# A helical minibinder for a DUF2577 protein

The target is a DUF2577 domain-containing protein from Eubacteriales: MAESAVELVKRAAVEAVQAKKPLELRFGSVSGVSPLSVKVEEKLALTSEFLIVPQRLSDLEPGDFVALLRMQGGGRYLVLDRLGGTA

The starting minibinder has 93 residues: SIDEKLAEEAYELIDEDKKEMKEAIKELRKIKKEKGKVSKEARMKVLISHLETKAEVVKLLEDMEDKELALRIFEKAEKLTDFVKKELGKLEN

Folding the sequences together gives this model.
């Protein structure tokens, strides 16, 4: 049975914890654009003021899955890349 | 200086990751040649592995005082991401 992108991301996070490597990556889905919003691990909603988006990723769309890095200070997240979704 | 040490470590991570990504992509090309397709799971695992290293790079860059140098190093990591995504895109079914 094909595994969804969400399930792949969850399994990778579990495997990292089992290897006892702290996982700095977080994963989420774009829930809206203009303004950008991302739902992290189906629980935490981040609005655009908490997101740092490289110019390369200016074309995110709802339904895209993204990898995020929690920055120092804990209040901002860097979008590292799109993992999949509508594109 | 601390910036020089951090930059050296970041460049080393990027260079090592580039080598690892080339080997991982080569293995996926072999699988596609032998089996006709490469699963989305296999491609996603390679991308996630790269992003884990990129996260390590960014953590080093956050500690740098010279933010212009840090940005230049980050852009080098971004170019590696572009390479990885392009090569993985060639393996889509």
């Amino acid at each position: 049975m094909a595994e969804s992108a969400v399930e792949l991301v969850k399994r990778a996070a579990v495997e990292a914890v089992q290897a006892k490597k702290p996982l700095e990556l977080r994963f989420g889905s774009v829930s809206g654009v203009s303004p950008l919003s991302v739902k992290v691990e189906e629980k935490l909603a981040l609005t655009s003021e908490f997101l740092i988006v490289p110019q390369r990723l200016s074309d995110l769309e709802p339904g895209d899955f993204v990898a995020l890095l929690r920055m120092q200070g804990g209040g901002r997240y860097l979008v590292l890349d799109r993992l999949g979704g509508t594109a | 200086s601390i910036d020089e040490k951090l930059a050296e470590e970041a460049y080393e991570l990027i260079d090592e990751d580039k080598k690892e990504m080339k080997e991982a992509i080569k293995e996926l090309r072999k699988i596609k040649k032998e089996k006709g397709k490469v699963s989305k799971e296999a491609r996603m695992k390679v991308l996630i592995s790269h992003l884990e290293t990129k996260a390590e790079v960014v953590k080093l860059l956050e500690d740098m005082e010279d933010k212009e140098l840090a940005l230049r190093i980050f852009e080098k990591a971004e170019k590696l991401t572009d390479f990885v995504k392009k090569e993985l895109g060639k393996l889509e079914n």

The site combines nonpolar strand residues, target Leu69, Leu78 and Leu80, with target Met71 and Gln72 in a loop and the charged target residues Arg56 and Asp81. The binder meets it with helices 2 and 3. All structures here are computed, and binding outcomes are inferred from them without measurement.

Each design modifies the current lead, initially the starting sequence, and is compared with it. Residues belong to the binder unless marked as the target's.

## Helix 2 and the target's strands

Design 1 combines Glu62→Phe with Lys85→Ala, and predicted binding is much weaker. In the lead, Glu62 hydrogen-bonds to the backbone of target Gln72, and Lys85 forms a salt bridge with target Asp81. Neither new side chain can make such bonds, and the binder finds no reliable placement.

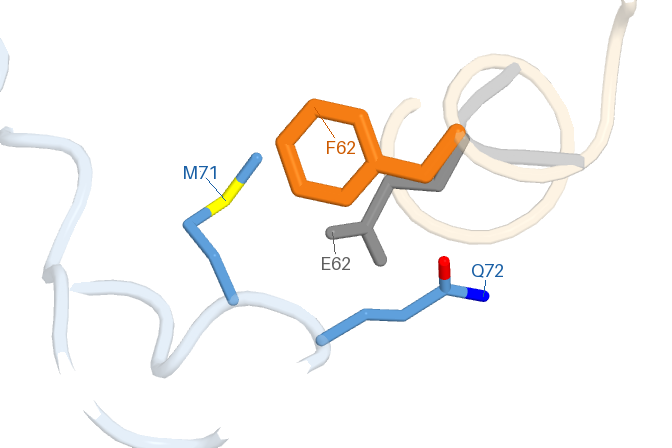
Glu62→Phe overlaid on the lead's pose, with the old side chain gray, the new one orange, and target Met71 and Gln72 blue. Throughout, dashed lines are the polar contacts of just the one model drawn; only those that persist from model to model count as bonds in the text.

Design 2, Ile48→Tyr with Ala55→Trp, is computed to be strongly unfavorable. Ile48 only grazes the target, whereas Ala55 sits against target Leu69. The variant's position is uncertain, but tryptophan plausibly overfills a space suited to a methyl group.

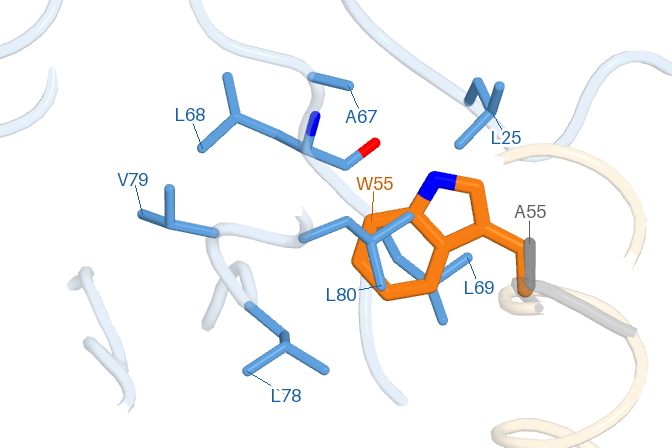
Ala55→Trp overlaid on the lead's pose, near target Leu69, Leu78 and Leu80.

With Glu41→Lys, Leu51→Met and Ala55→Val, design 3 has much weaker predicted binding. The original residues touch target Leu8, Asp81 and Leu69, respectively, and no dependable complex emerges after their replacement. Crowding at position 55 is again a possible cause.

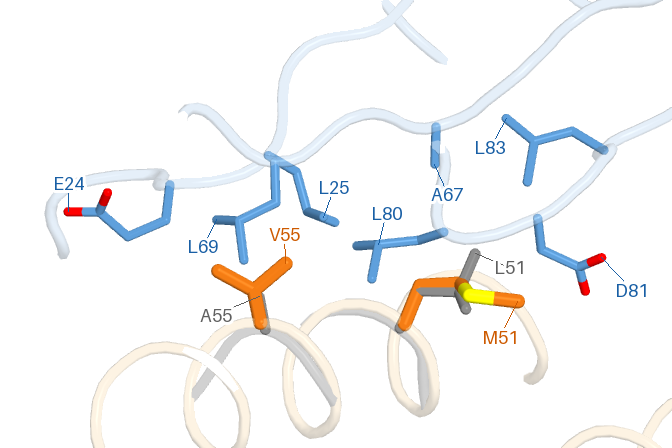
Leu51→Met and Ala55→Val overlaid on the lead's pose, near target Leu69 and Asp81.

In design 4, Ala55→Thr and Lys59→Arg greatly weaken predicted binding. Both original residues rest on target Leu69. Their replacements leave the docking unresolved, perhaps because even threonine's small branch holds the helix away from the strand.

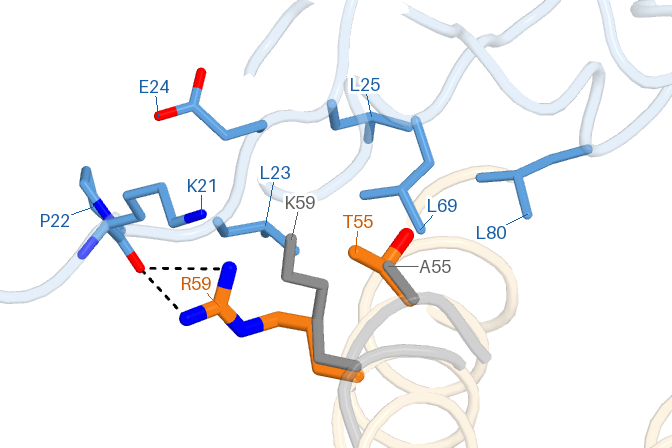
Ala55→Thr and Lys59→Arg, with target Leu25, Leu69 and Leu80.

## Along the length of helix 2

Design 5 carries Leu47→Asn, Asp63→Ser and Phe74→Trp, and predicted binding is weaker. Polar Asn47 only brushes target Leu83, where leucine packed, and Ser63 loses the hydrogen bond to target Gln72. Trp74 keeps the contact with target Leu78, but Lys54 lets go of target Leu80. Any of these losses could contribute.

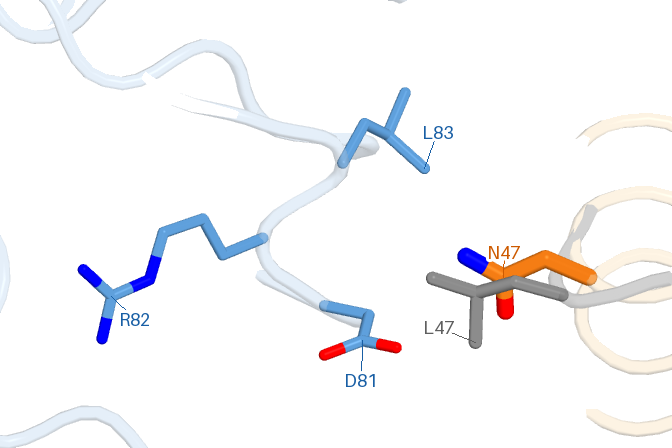
Leu47→Asn beside target Asp81, Arg82 and Leu83.

Lys45→Leu with Glu62→His, design 6, is computed to be highly unfavorable. It removes a positive charge near target Arg11, yet yields no clear binding arrangement. Losing the glutamate that engages target Met71 and Gln72 may outweigh any relief from repulsion.

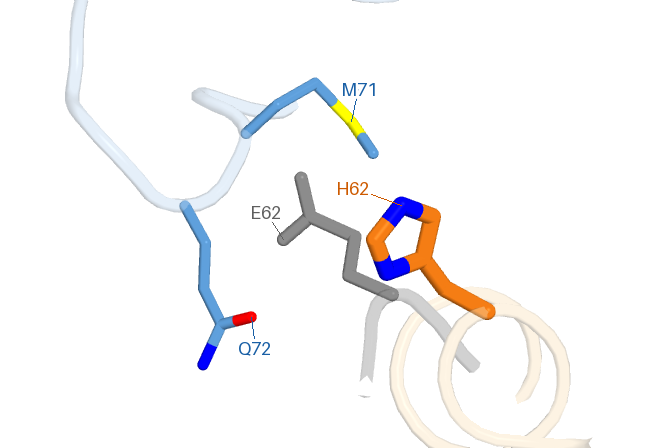
Glu62→His beside target Met71 and Gln72.

Design 7 introduces Glu52→Pro and Asp82→Val, making predicted binding far weaker. Glu52 lightly touches target Leu25, and Asp82 pairs with target Arg56. Proline may distort helix 2, and valine cannot form a salt bridge; either could explain why the binder has no settled position.

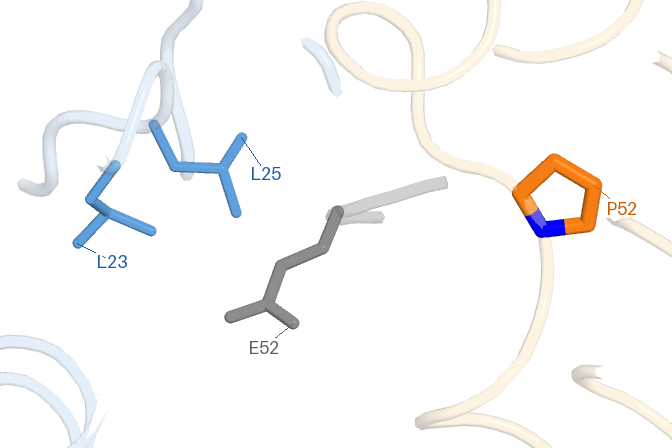
Glu52→Pro overlaid on the lead's pose, near target Leu23 and Leu25.

Design 8, Leu51→Tyr with Lys59→Thr, is computed to be strongly unfavorable. Leu51 lies against target Asp81 and Lys59 against target Leu69, but the variant's contacts cannot be trusted. Tyrosine may be too bulky, or threonine too short.

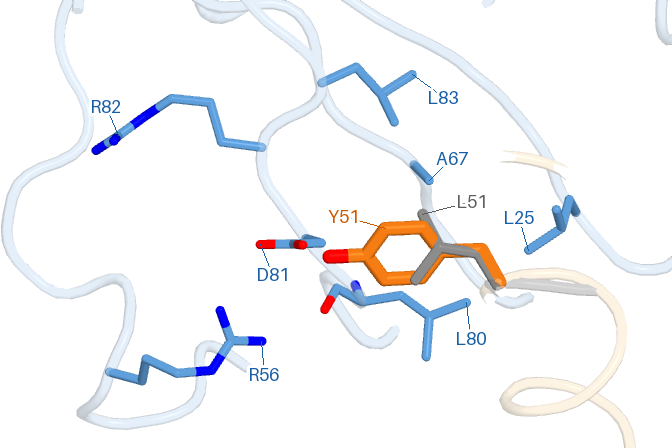
Leu51→Tyr overlaid on the lead's pose, near target Leu25, Leu80 and Asp81.

For Glu41→Ala and Leu51→Phe, design 9, predicted binding is much weaker. No credible interface replaces the old contacts with target Leu8 and Asp81. Phenylalanine is nonpolar like leucine, so any difficulty at position 51 probably concerns shape.

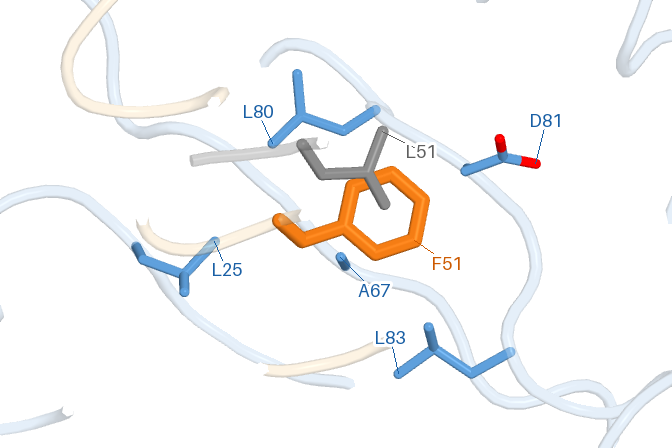
Leu51→Phe among target Leu25, Leu80 and Asp81.

## The polar contacts

Design 10 pairs Glu41→Ala with Glu78→Gln, and predicted binding is essentially unchanged. Ala41 gives up target Leu8, while Gln78 trades a salt bridge with target Arg56 for a hydrogen bond and packing. Phe74 loses target Leu78, but new salt bridges, from Glu52 to target Lys21 and from Lys54 to target Asp81, may compensate. The lead stays. Tolerance of Ala41 here points to Phe51 as the likelier problem in design 9.

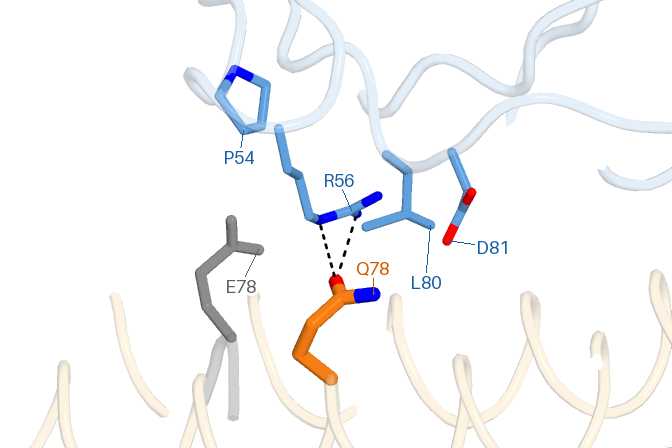
Glu78→Gln near target Pro54 and Arg56.

Glu41→Met and Glu62→Arg, in design 11, are computed to be very unfavorable. The lead's contacts with target Leu8, Met71 and Gln72 give way to an ill-defined complex. Arginine's side chain cannot accept a backbone hydrogen bond as glutamate's can, which may explain the loss.

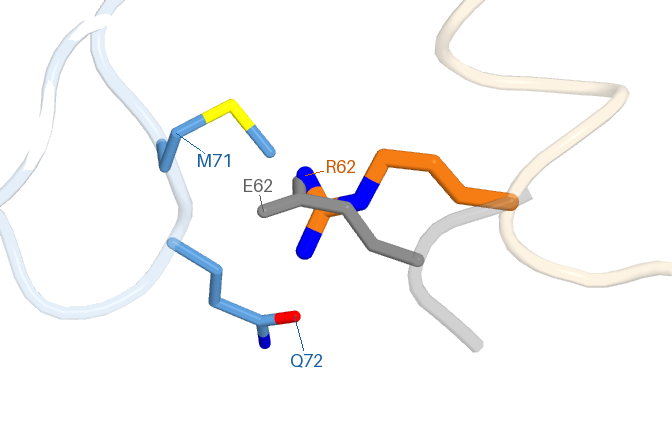
Glu62→Arg beside target Met71 and Gln72.

## The central patch and its surroundings

Design 12 makes Ser49→Lys and Asp66→Asn, and predicted binding is stronger. Neither original residue has a steady target contact; Lys49 just reaches target Lys21, and Asn66, in a loop, remains uninvolved. Elsewhere, Lys40 now meets target Leu8, and Ile48 settles against target Phe27 and Leu83, suggesting an indirect benefit. This becomes the current lead.

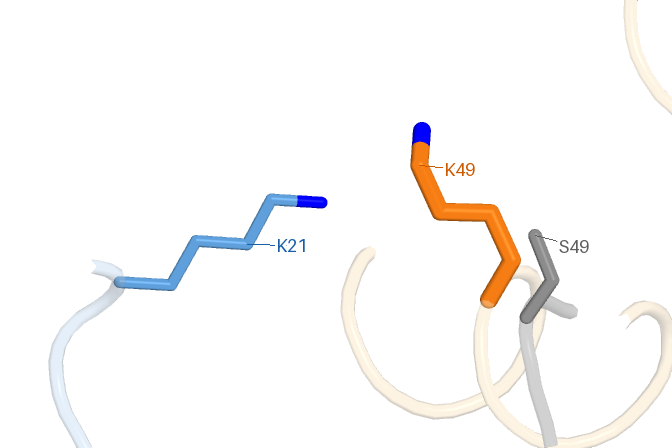
Ser49→Lys near target Lys21.

Adding Glu23→Lys, Val58→Ile and Phe83→Tyr in design 13 weakens predicted binding. Positions 23 and 83 have no lasting target contact before or after. Val58 nestles among target Leu69, Met71 and Leu78, whereas Ile58 retains only the first, and Ile48, Lys54 and Thr81 also lose packing. The extra carbon may upset a close fit.

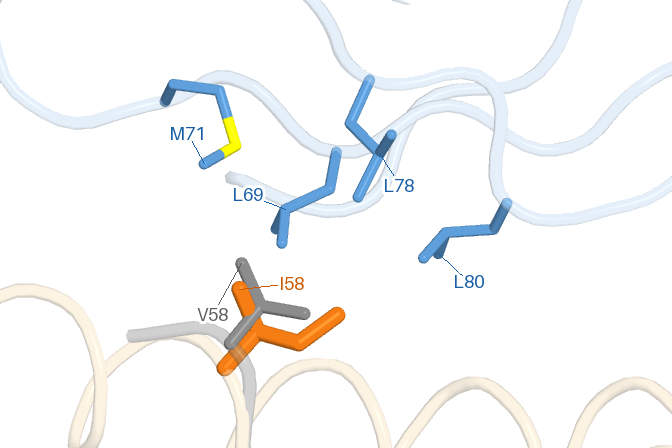
Val58→Ile among target Leu69, Met71, Leu78 and Leu80.

Design 14, with Glu23→Lys, Ile31→Lys and Glu56→Gln, is computed to be favorable. None of these positions steadily touches the target in either form. A salt bridge appears between Lys45 and target Glu15, although the contacts do not reveal why. All three substitutions join the current lead.

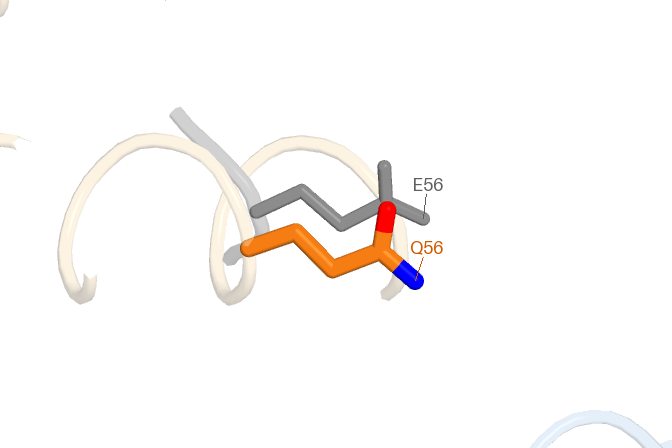
Glu56→Gln, with no target residue close enough to be drawn.

## Around target Arg56 and Asp81

With Lys5→Glu and Asp82→Glu, design 15 shows stronger predicted binding. In the lead, Asp82 now only skims target Arg56; glutamate packs against it, plausibly because it carries the same charge with longer reach. Position 5 stays off the interface, while Glu41 is no longer close to the like charge of target Glu3. Both substitutions are kept, their separate effects unknown.

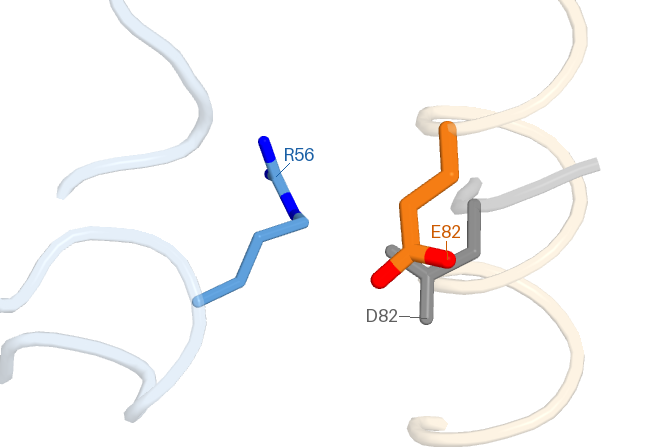
Asp82→Glu beside target Arg56.

Design 16, Glu62→Lys with Glu78→Asp, has far weaker predicted binding. One substitution reverses the charge at target Gln72's backbone, and the other shortens a salt-bridge partner of target Arg56. The binder cannot be placed reliably, as with every earlier replacement of Glu62.

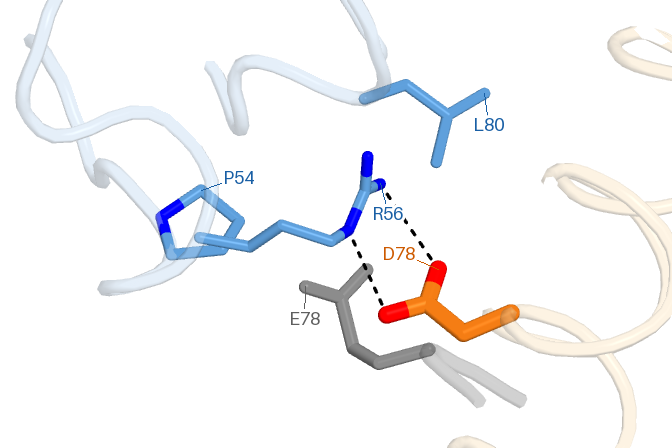
Glu78→Asp near target Pro54, Arg56 and Leu80.

In design 17, Leu51→Tyr and Glu82→Tyr are computed to be strongly unfavorable. The lead's Leu51 fits against target Leu25, Leu80 and Asp81, and Glu82 against target Arg56. No convincing complex results, possibly through crowding at one position and lost charge attraction at the other.

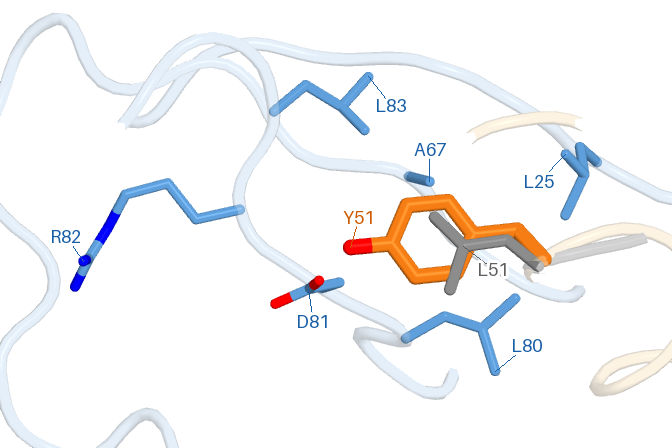
Leu51→Tyr overlaid on the lead's pose, near target Leu25, Leu80 and Asp81.

Glu52→Thr and Lys54→Glu give design 18 much weaker predicted binding. In the lead, Glu52 lies along target Leu23 and Leu25, and Lys54 hydrogen-bonds to the backbone of target Leu80. Glu54 could attract nearby target Arg56, but its side chain cannot donate that bond, which may be why the docking becomes uncertain.

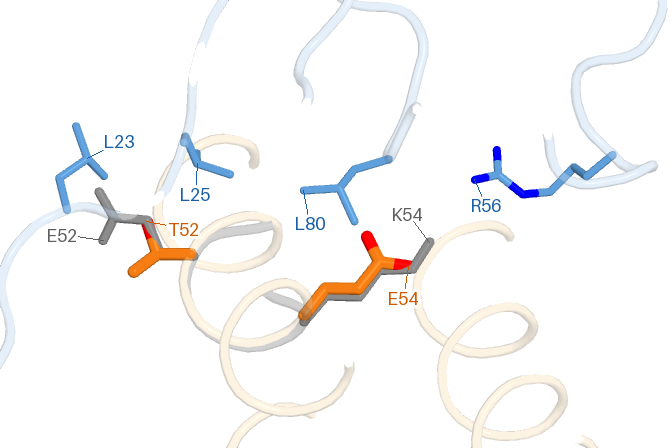
Lys54→Glu and Glu52→Thr, with target Leu23, Leu25, Arg56 and Leu80.

Design 19 combines Leu47→Met and Gln56→Leu, and predicted binding is far weaker. Met47 keeps target Leu83 and adds target Asp81, while position 56 moves from grazing target Lys21 to resting on target Pro22. The binder shifts, however, separating Leu51 from target Leu25 and Glu52 from target Leu23, and breaking Lys54's backbone bond. New contacts, including a hydrogen bond from Lys59 to the backbone of target Arg70, apparently do not compensate.

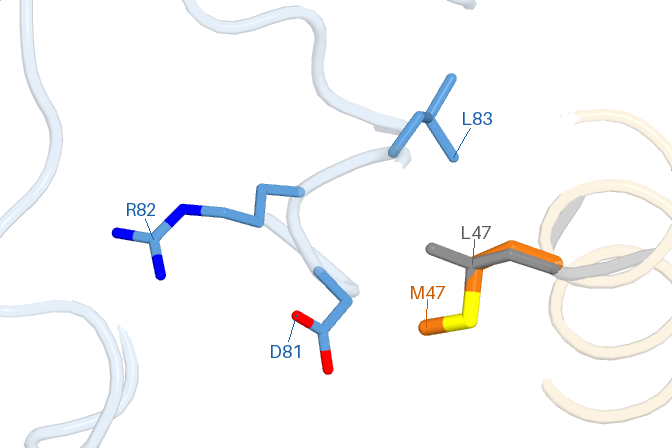
Leu47→Met near target Asp81, Arg82 and Leu83, with the old binder overlaid on the new pose.

## The whole interface

Design 15 is the best overall, with much stronger predicted binding than the start: SIDEELAEEAYELIDEDKKEMKKAIKELRKKKKEKGKVSKEARMKVLIKHLETKAQVVKLLEDMENKELALRIFEKAEKLTEFVKKELGKLEN

It carries Lys5→Glu, Glu23→Lys, Ile31→Lys, Ser49→Lys, Glu56→Gln, Asp66→Asn and Asp82→Glu.

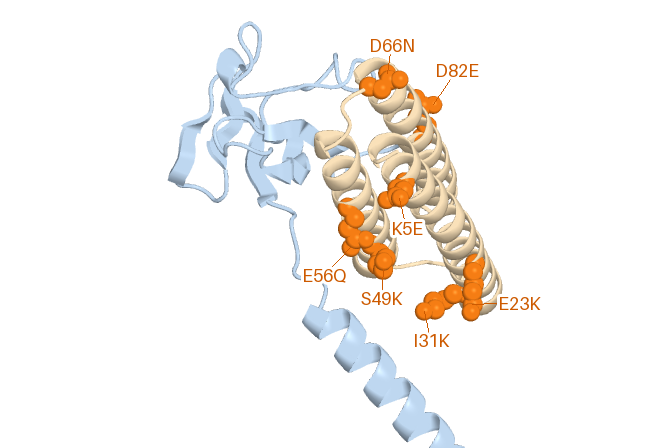
The final complex, with the target pale blue, the binder pale orange and side chains that differ from the start as orange spheres.

The predictions favor compact nonpolar side chains along helix 2: Leu47 on target Leu83, Leu51 on target Leu25 and Leu80, and Ala55 and Val58 on target Leu69. Around them, they favor Lys54 and Glu62 as hydrogen-bond partners for the target backbone, Lys85 opposite target Asp81, and long acidic side chains at 78 and 82 beside target Arg56, with glutamine apparently tolerated at 78.

They disfavor designs that enlarge 55 or 58, replace Leu47, Leu51 or Glu62, reverse the charge at 54, or put proline in helix 2. Because substitutions always come in groups, these individual preferences remain inferences. Overall, the predictions favor preserving the central contacts while adjusting polar and charged side chains around and beyond them.